A phenylalanine lies exposed on a strand of polyketide cyclase from Micrococcales, with a tyrosine and a second phenylalanine nearby and acidic residues around them. This patch is the target site for a 122-residue nanobody. All structures and outcomes here come from computation, and none has been measured in the lab.

Target sequence: MSTFNALVITAEPGVPFVDMVREVDAPVADVFRAHTDPALVAQWVGPRELTMKIDSWDPKIGGTWAFTHTDPEGNVYGFRGVFHDVVPNQGIVRTFEFDGFPGHTSLERVELEDLGGRTRIRSHSVFQSQEDRDGMVASGMERGVREGYERMDELLGLRAS

Starting nanobody: QVQLQESGGGLVQAGGSLRLSCAASGSTFPPFRMGWYRQAPGKEREFVATITLLGRPKYADSVKGRFTISRDNAKNTVYLQMNSLKPEDTAVYYCAVSVNAFARKEEEFDYWGQGTQVTVSS

Folding the sequences together gives this model.
Amino acid sequence: MSTFNALVITAEPGVPFVDMVREVDAPVADVFRAHTDPALVAQWVGPRELTMKIDSWDPKIGGTWAFTHTDPEGNVYGFRGVFHDVVPNQGIVRTFEFDGFPGHTSLERVELEDLGGRTRIRSHSVFQSQEDRDGMVASGMERGVREGYERMDELLGLRAS
Amino acid sequence: QVQLQESGGGLVQAGGSLRLSCAASGSTFPPFRMGWYRQAPGKEREFVATITLLGRPKYADSVKGRFTISRDNAKNTVYLQMNSLKPEDTAVYYCAVSVNAFARKEEEFDYWGQGTQVTVSS
């Protein structure tokens, strides 16, 4: 019987952070490639019901990224940012901005911990205010991230679906 | 904690116009969906119009062509321009918003206004 690994999200009151932890039953090299190869990124990032189109994905210091999600009603949501650090098999630091909420950029650090053939993903996102953080959480962030990691498992051959 | 404040209701003669406004406060993040519902005495609350964050409107068949929904994301405010009003448009009009990107149905709206009375006399 196959089940997905748990996604743990922490959004402490009074601070503008979101922390997440998710284990993936694949080596760090596979998980890192899933975050940096745009052909793979396009297949797993976001909720299952949205379709993704990558406009740019240049995972190096100073490189830009941008993509859109389109929902079943045809609404197009744009996202963009800049990579500030990309360390092979270890982690990524990048900015994040939603086109519907311009100027409210956040900063995300993703760290990959090698568990001996398995990977623990830790992310730390810092928002400009607790209100920005709360809005992002209320927007359906947990579902989007959880379904994304489930799609990553499927992409890496760890689950059927 | 989003708070909704409606305005613009009142009494108008058939064929007239009214413009409703609803400001959402208590959050800087703009709602993904804002809309209007209405309830006449003795009837169930019914959909009137919604508008997405990026401006895509949807209307009930009964108001299409007469009502126009719009929003100002900088003010987190939704408007309903009601033209060619008919006595059957008489109702309490409720503003509703959803902060969740996946919420598309009435039972999934997070916050509701107190309502504003619109009365159309013949």

Numbering runs sequentially along each chain, without an antibody scheme. Every mutation falls in one of the nanobody's binding loops, CDR1 to CDR3, and each variant is compared with the baseline, the best design so far.

## Positions 30 and 54

What happens with alanine in place of Pro30 and isoleucine in place of Leu54?

Prediction: The pair is highly damaging. In the baseline, Pro30 rests on target Phe101 and Leu54 on target Val76. The variant cannot be placed reliably on the target, so its contacts are unknown and neither mutation can be singled out.

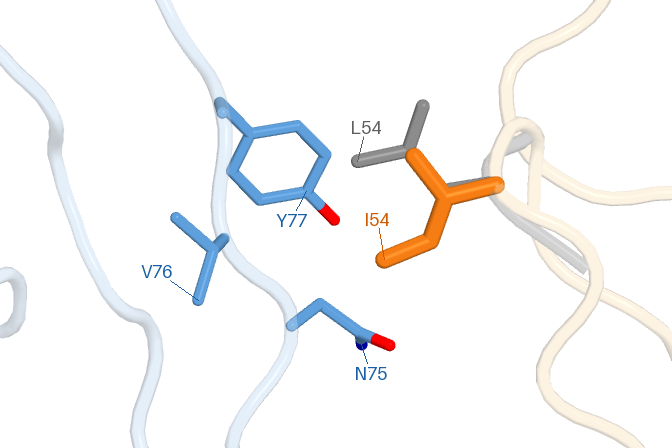
Isoleucine (orange) in place of Leu54 (gray), overlaid on the baseline pose, with target Asn75, Val76 and Tyr77 in blue. Dashes in these pictures mark polar contacts in a single prediction; the discussion ignores those that don't recur across predictions.

## Positions 30 and 58

How about asparagine in place of Pro30 and phenylalanine in place of Lys58?

Prediction: Binding is expected to weaken sharply. The mutations remove the proline ring from target Phe101 and the charge that pairs with target Glu73. Either loss could matter, but no dependable arrangement emerges to inspect.

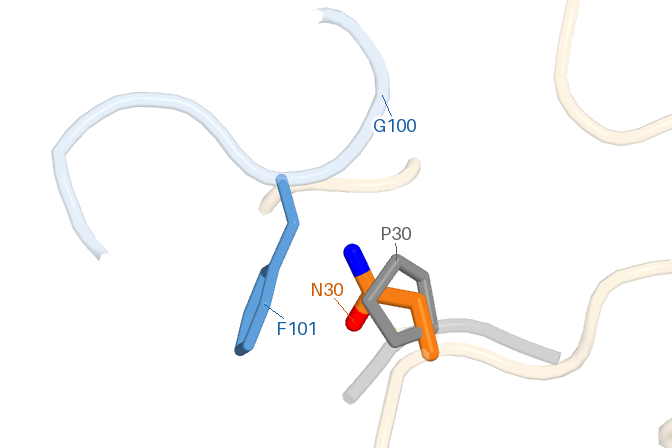
Asparagine in place of Pro30, overlaid on the baseline pose beside target Gly100 and Phe101.

## Positions 54 and 101

What comes of phenylalanine in place of Leu54 and methionine in place of Ala101?

Prediction: The pair is beneficial and joins the baseline. Where leucine touched target Val76, Phe54 lies against target Tyr77, Phe98 and Gly100. Met101 keeps the backbone hydrogen bond to target Ser139 and also reaches Tyr77, while binder Arg56 settles against target Gly74. Fuller coverage of the aromatic patch may explain the gain.

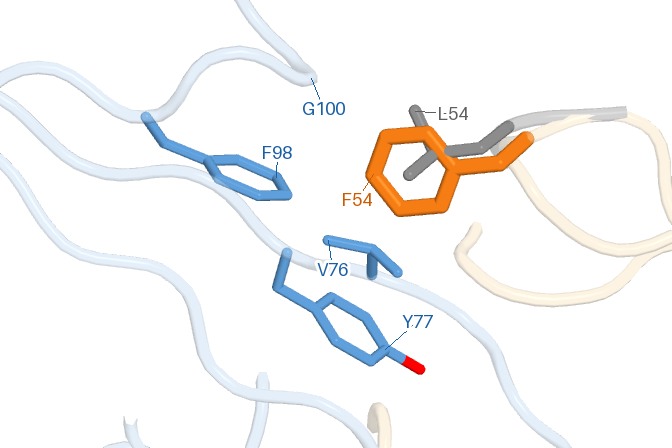
Phenylalanine in place of Leu54, with target Val76, Tyr77, Phe98 and Gly100.

## Positions 99 and 100

What about leucine in place of Val99 and serine in place of Asn100?

Prediction: This is a poorer predicted binder. Leu99 presses on target Ala138, which valine only grazed, and Ser100 stays as peripheral as asparagine was. Binder Phe54 also gains contact with target Asp99, so the contacts do not explain the decline.

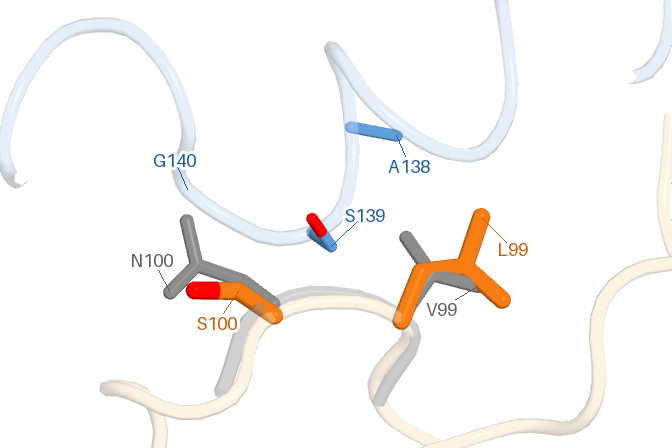
Leucine in place of Val99 and serine in place of Asn100, near target Ala138, Ser139 and Gly140.

## Positions 52, 100 and 109

What follows from serine in place of Thr52, serine in place of Asn100 and methionine in place of Phe109?

Prediction: Together they are advantageous, and all three carry forward. Ser52 keeps the hydrogen bond to target Asn75 without threonine's packing, and binder Phe54 picks up target Asp99. Ser100 only brushes the surface, and position 109 has no lasting contact before or after. The source of the benefit is unclear.

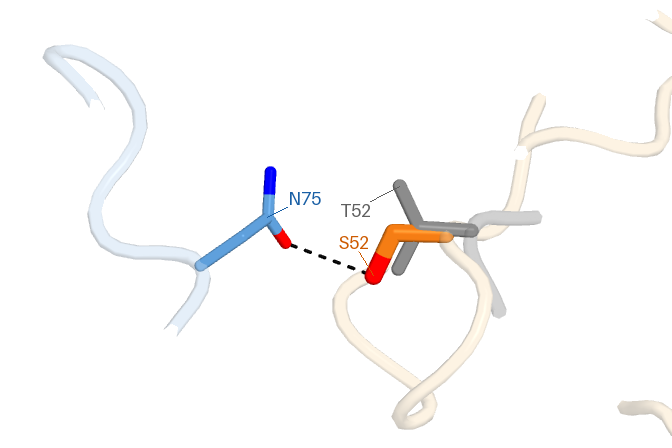
Serine in place of Thr52, beside target Asn75.

## Positions 29 and 98

How does the nanobody fare with arginine in place of Phe29 and alanine in place of Ser98?

Prediction: The combination is helpful and becomes the baseline. Arg29 still lies on target Phe101 and Gly135 but gives up target His104 and Asp132, and binder Phe54 loses contact with target Val76. Position 98 stays out of the interface. A positive charge may suit this acidic site, though no new salt bridge appears.

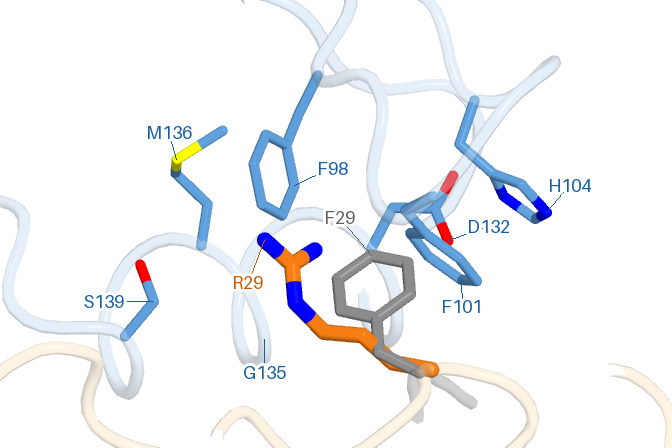
Arginine in place of Phe29, with target Phe101, His104, Asp132 and Gly135.

## Positions 28 and 32

What is the effect of phenylalanine in place of Thr28 and aspartate in place of Phe32?

Prediction: The pair is neutral, and the baseline stands. Phe32 touches target Tyr77, Phe98 and Ser139, whereas aspartate keeps only Tyr77, adding a hydrogen bond to it. Gains elsewhere may compensate: binder Phe28 leans on target Glu131, Arg29 on target Phe98 and Phe54 on target Val76, while Arg33 pairs with target Asp71.

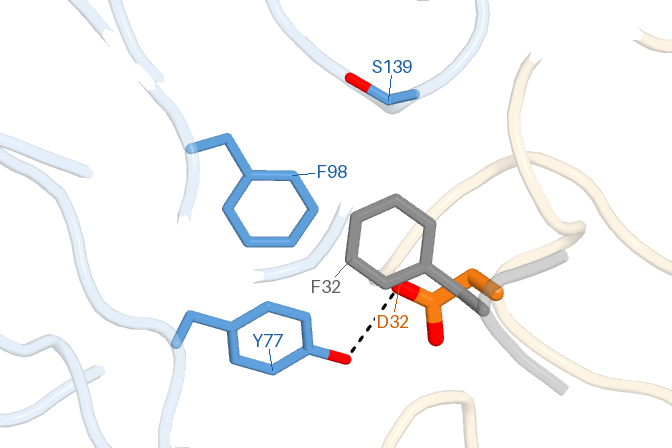
Aspartate in place of Phe32, with target Tyr77, Phe98 and Ser139.

## Positions 29, 33 and 54

What about tyrosine in place of Arg29, proline in place of Arg33 and tyrosine in place of Phe54?

Prediction: The set is strongly deleterious. Tyr29 adds contact with target Met136 and Tyr54 hydrogen-bonds to the backbone of target Gly100, but Pro33 loses the salt bridge to target Glu73. That loss, or proline's constraint on the backbone, plausibly outweighs the additions.

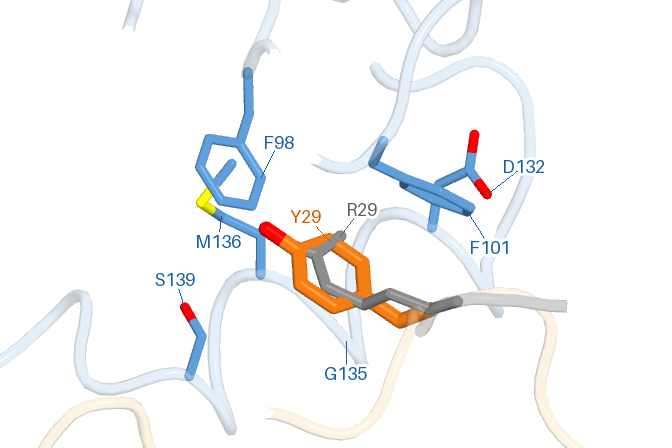
Tyrosine in place of Arg29, with target Phe101, Gly135 and Met136.

## Positions 32 and 56

What happens with glycine in place of Phe32 and threonine in place of Arg56?

Prediction: This is a far poorer predicted binder, with no trustworthy docked structure. Glycine has no side chain to offer target Tyr77 and Phe98, and threonine is probably too short to reproduce arginine's contacts with target Glu73 and Gly74.

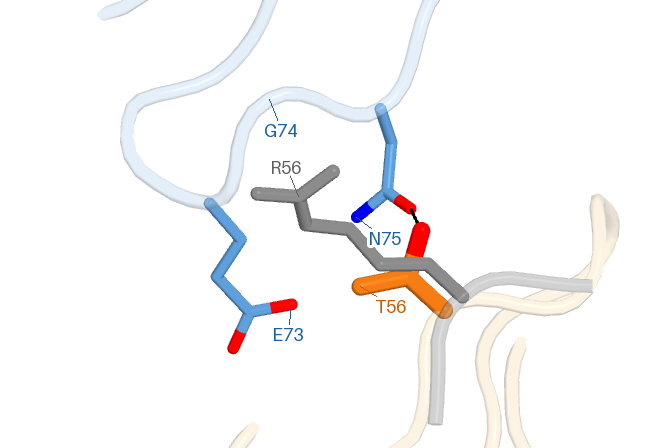
Threonine in place of Arg56, with target Glu73, Gly74 and Asn75.

## Positions 27 and 32

What comes of proline in place of Ser27 and tyrosine in place of Phe32?

Prediction: The pair is harmful. Position 27 still only skims target Glu131, Tyr32 keeps phenylalanine's partners, and binder Phe54 gains target Val76 and Phe98. The added hydroxyl may be awkward to bury, but the contacts show no clear cause.

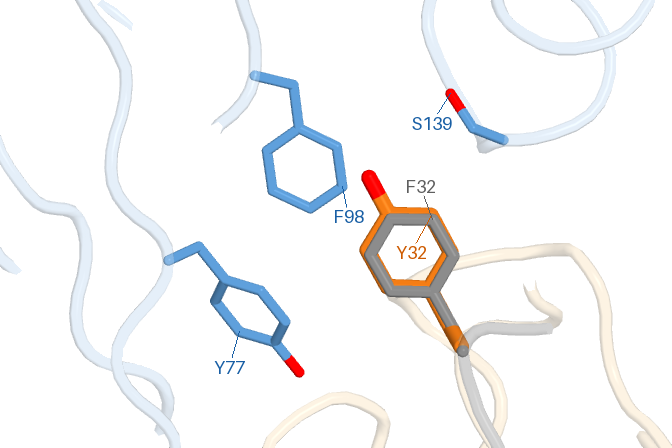
Tyrosine in place of Phe32, with target Tyr77, Phe98 and Ser139.

## Positions 101 and 104

How about histidine in place of Met101 and lysine in place of Arg104?

Prediction: Modelled binding weakens greatly. His101 preserves the contacts with target Tyr77 and Ser139, but Lys104 loses arginine's salt bridges to target Glu49, Asp71 and Glu73. This is the likelier cause, since arginine's broad, flat tip can engage several carboxylates more readily than lysine's single amine.

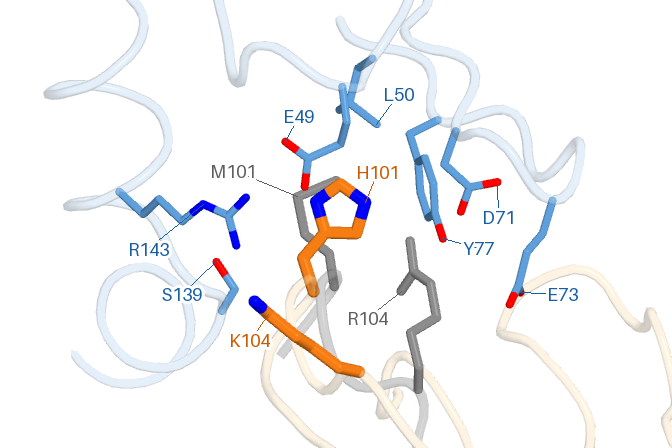
Histidine in place of Met101 and lysine in place of Arg104, with target Glu49, Asp71, Glu73 and Tyr77.

## Positions 27 and 32 revisited

What follows from arginine in place of Ser27 and tyrosine in place of Phe32?

Prediction: The variant is deleterious. Arg27 hardly reaches the target and Tyr32 keeps the same neighbours, while binder Thr28 gains a hydrogen bond to target Glu131 and Phe54 touches target Val76. Two poorer variants now share Tyr32, which casts suspicion on it without isolating it.

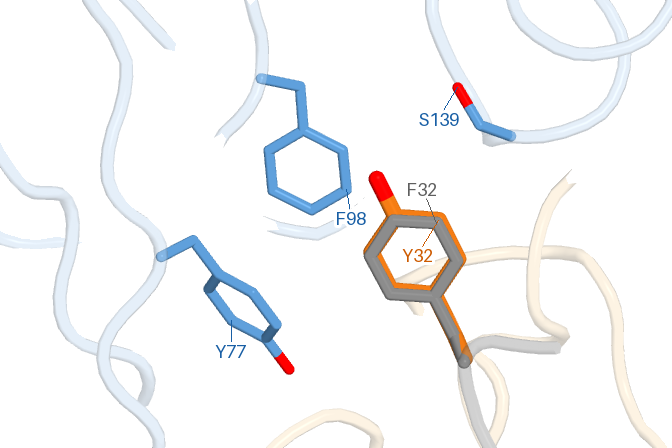
Tyrosine in place of Phe32, beside target Tyr77, Phe98 and Ser139.

## Positions 54 and 105

What is the effect of lysine in place of Phe54 and threonine in place of Lys105?

Prediction: The pair is expected to strengthen binding, and both mutations are kept. Lys54 lies along target Asn75 and Tyr77 and forms a salt bridge with target Asp99, which phenylalanine merely touched. That pairing may explain the gain, even though binder Arg56 loses its hydrogen bond to the backbone of target Glu73. Neither residue at 105 makes a persistent contact.

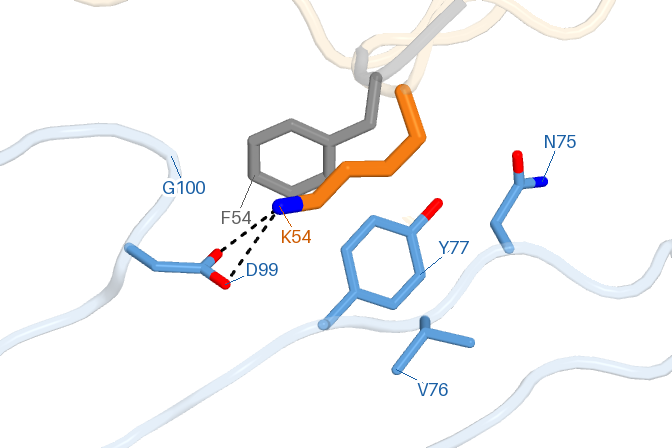
Lysine in place of Phe54, with target Asn75, Tyr77 and Asp99.

## Positions 32, 53 and 99

What happens with lysine in place of Phe32, phenylalanine in place of Leu53 and proline in place of Val99?

Prediction: The trio is severely damaging, and its position on the target is uncertain. In the baseline, Phe32 and Leu53 cover target Tyr77 and Phe98, and Val99 meets target Ala138. A buried charge, extra bulk or a distorted loop could each be responsible.

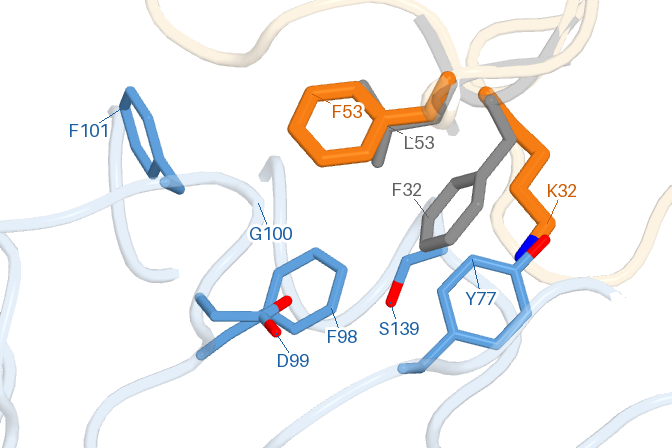
Lysine in place of Phe32 and phenylalanine in place of Leu53, overlaid on the baseline pose near target Tyr77 and Phe98.

## Positions 53 and 54

What about phenylalanine in place of Leu53 and tyrosine in place of Lys54?

Prediction: The combination is harmful. Phe53 keeps target Phe98 but trades target Tyr77 for Gly100. Tyr54 rests on target Val76 and Tyr77 and hydrogen-bonds to the backbone of target Gly100, which may not repay the lost salt bridge to target Asp99.

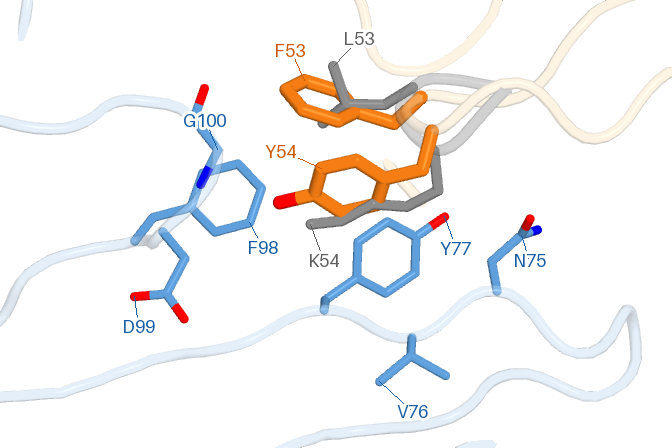
Phenylalanine in place of Leu53 and tyrosine in place of Lys54, with target Tyr77, Phe98, Asp99 and Gly100.

## What this target wants

The best design overall carries Arg29, Ser52, Lys54, Ala98, Ser100, Met101 and Thr105. It is a far better predicted binder than the start, with a confidently modelled interface.

Final nanobody: QVQLQESGGGLVQAGGSLRLSCAASGSTRPPFRMGWYRQAPGKEREFVATISLKGRPKYADSVKGRFTISRDNAKNTVYLQMNSLKPEDTAVYYCAVAVSMFARTEEEMDYWGQGTQVTVSS

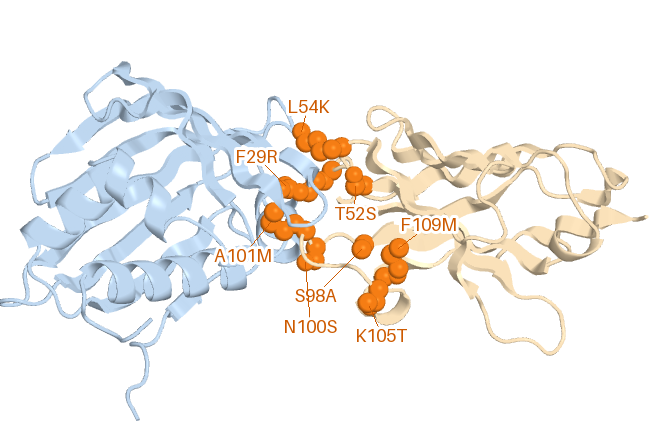
The final complex, with the target pale blue, the nanobody pale orange and side chains that differ from the start as orange spheres.

The predictions favor nonpolar cover for the aromatic centre. Binder Phe32, Leu53 and Met101 gather around target Tyr77, the first two also covering target Phe98. Binder Thr28, Arg29 and Pro30 lie on target Phe101, while binder Phe102, never varied, sits against target Pro47 and Arg143.

Around the rim, they favor long, positive side chains: Arg33 for target Glu73, Lys54 for target Asp99 and Arg104 for target Glu49. A small hydroxyl at position 52 serves target Asn75, and binder Arg56 holds the neighbouring target backbone.

Because mutations came in groups, the warnings are tentative. The predictions argue against replacing binder Pro30 or the arginines at 33, 56 and 104, and against phenylalanine at 53. At position 32, glycine, lysine and tyrosine appear only in poorer variants and aspartate in a neutral one, leaving phenylalanine the best-supported choice.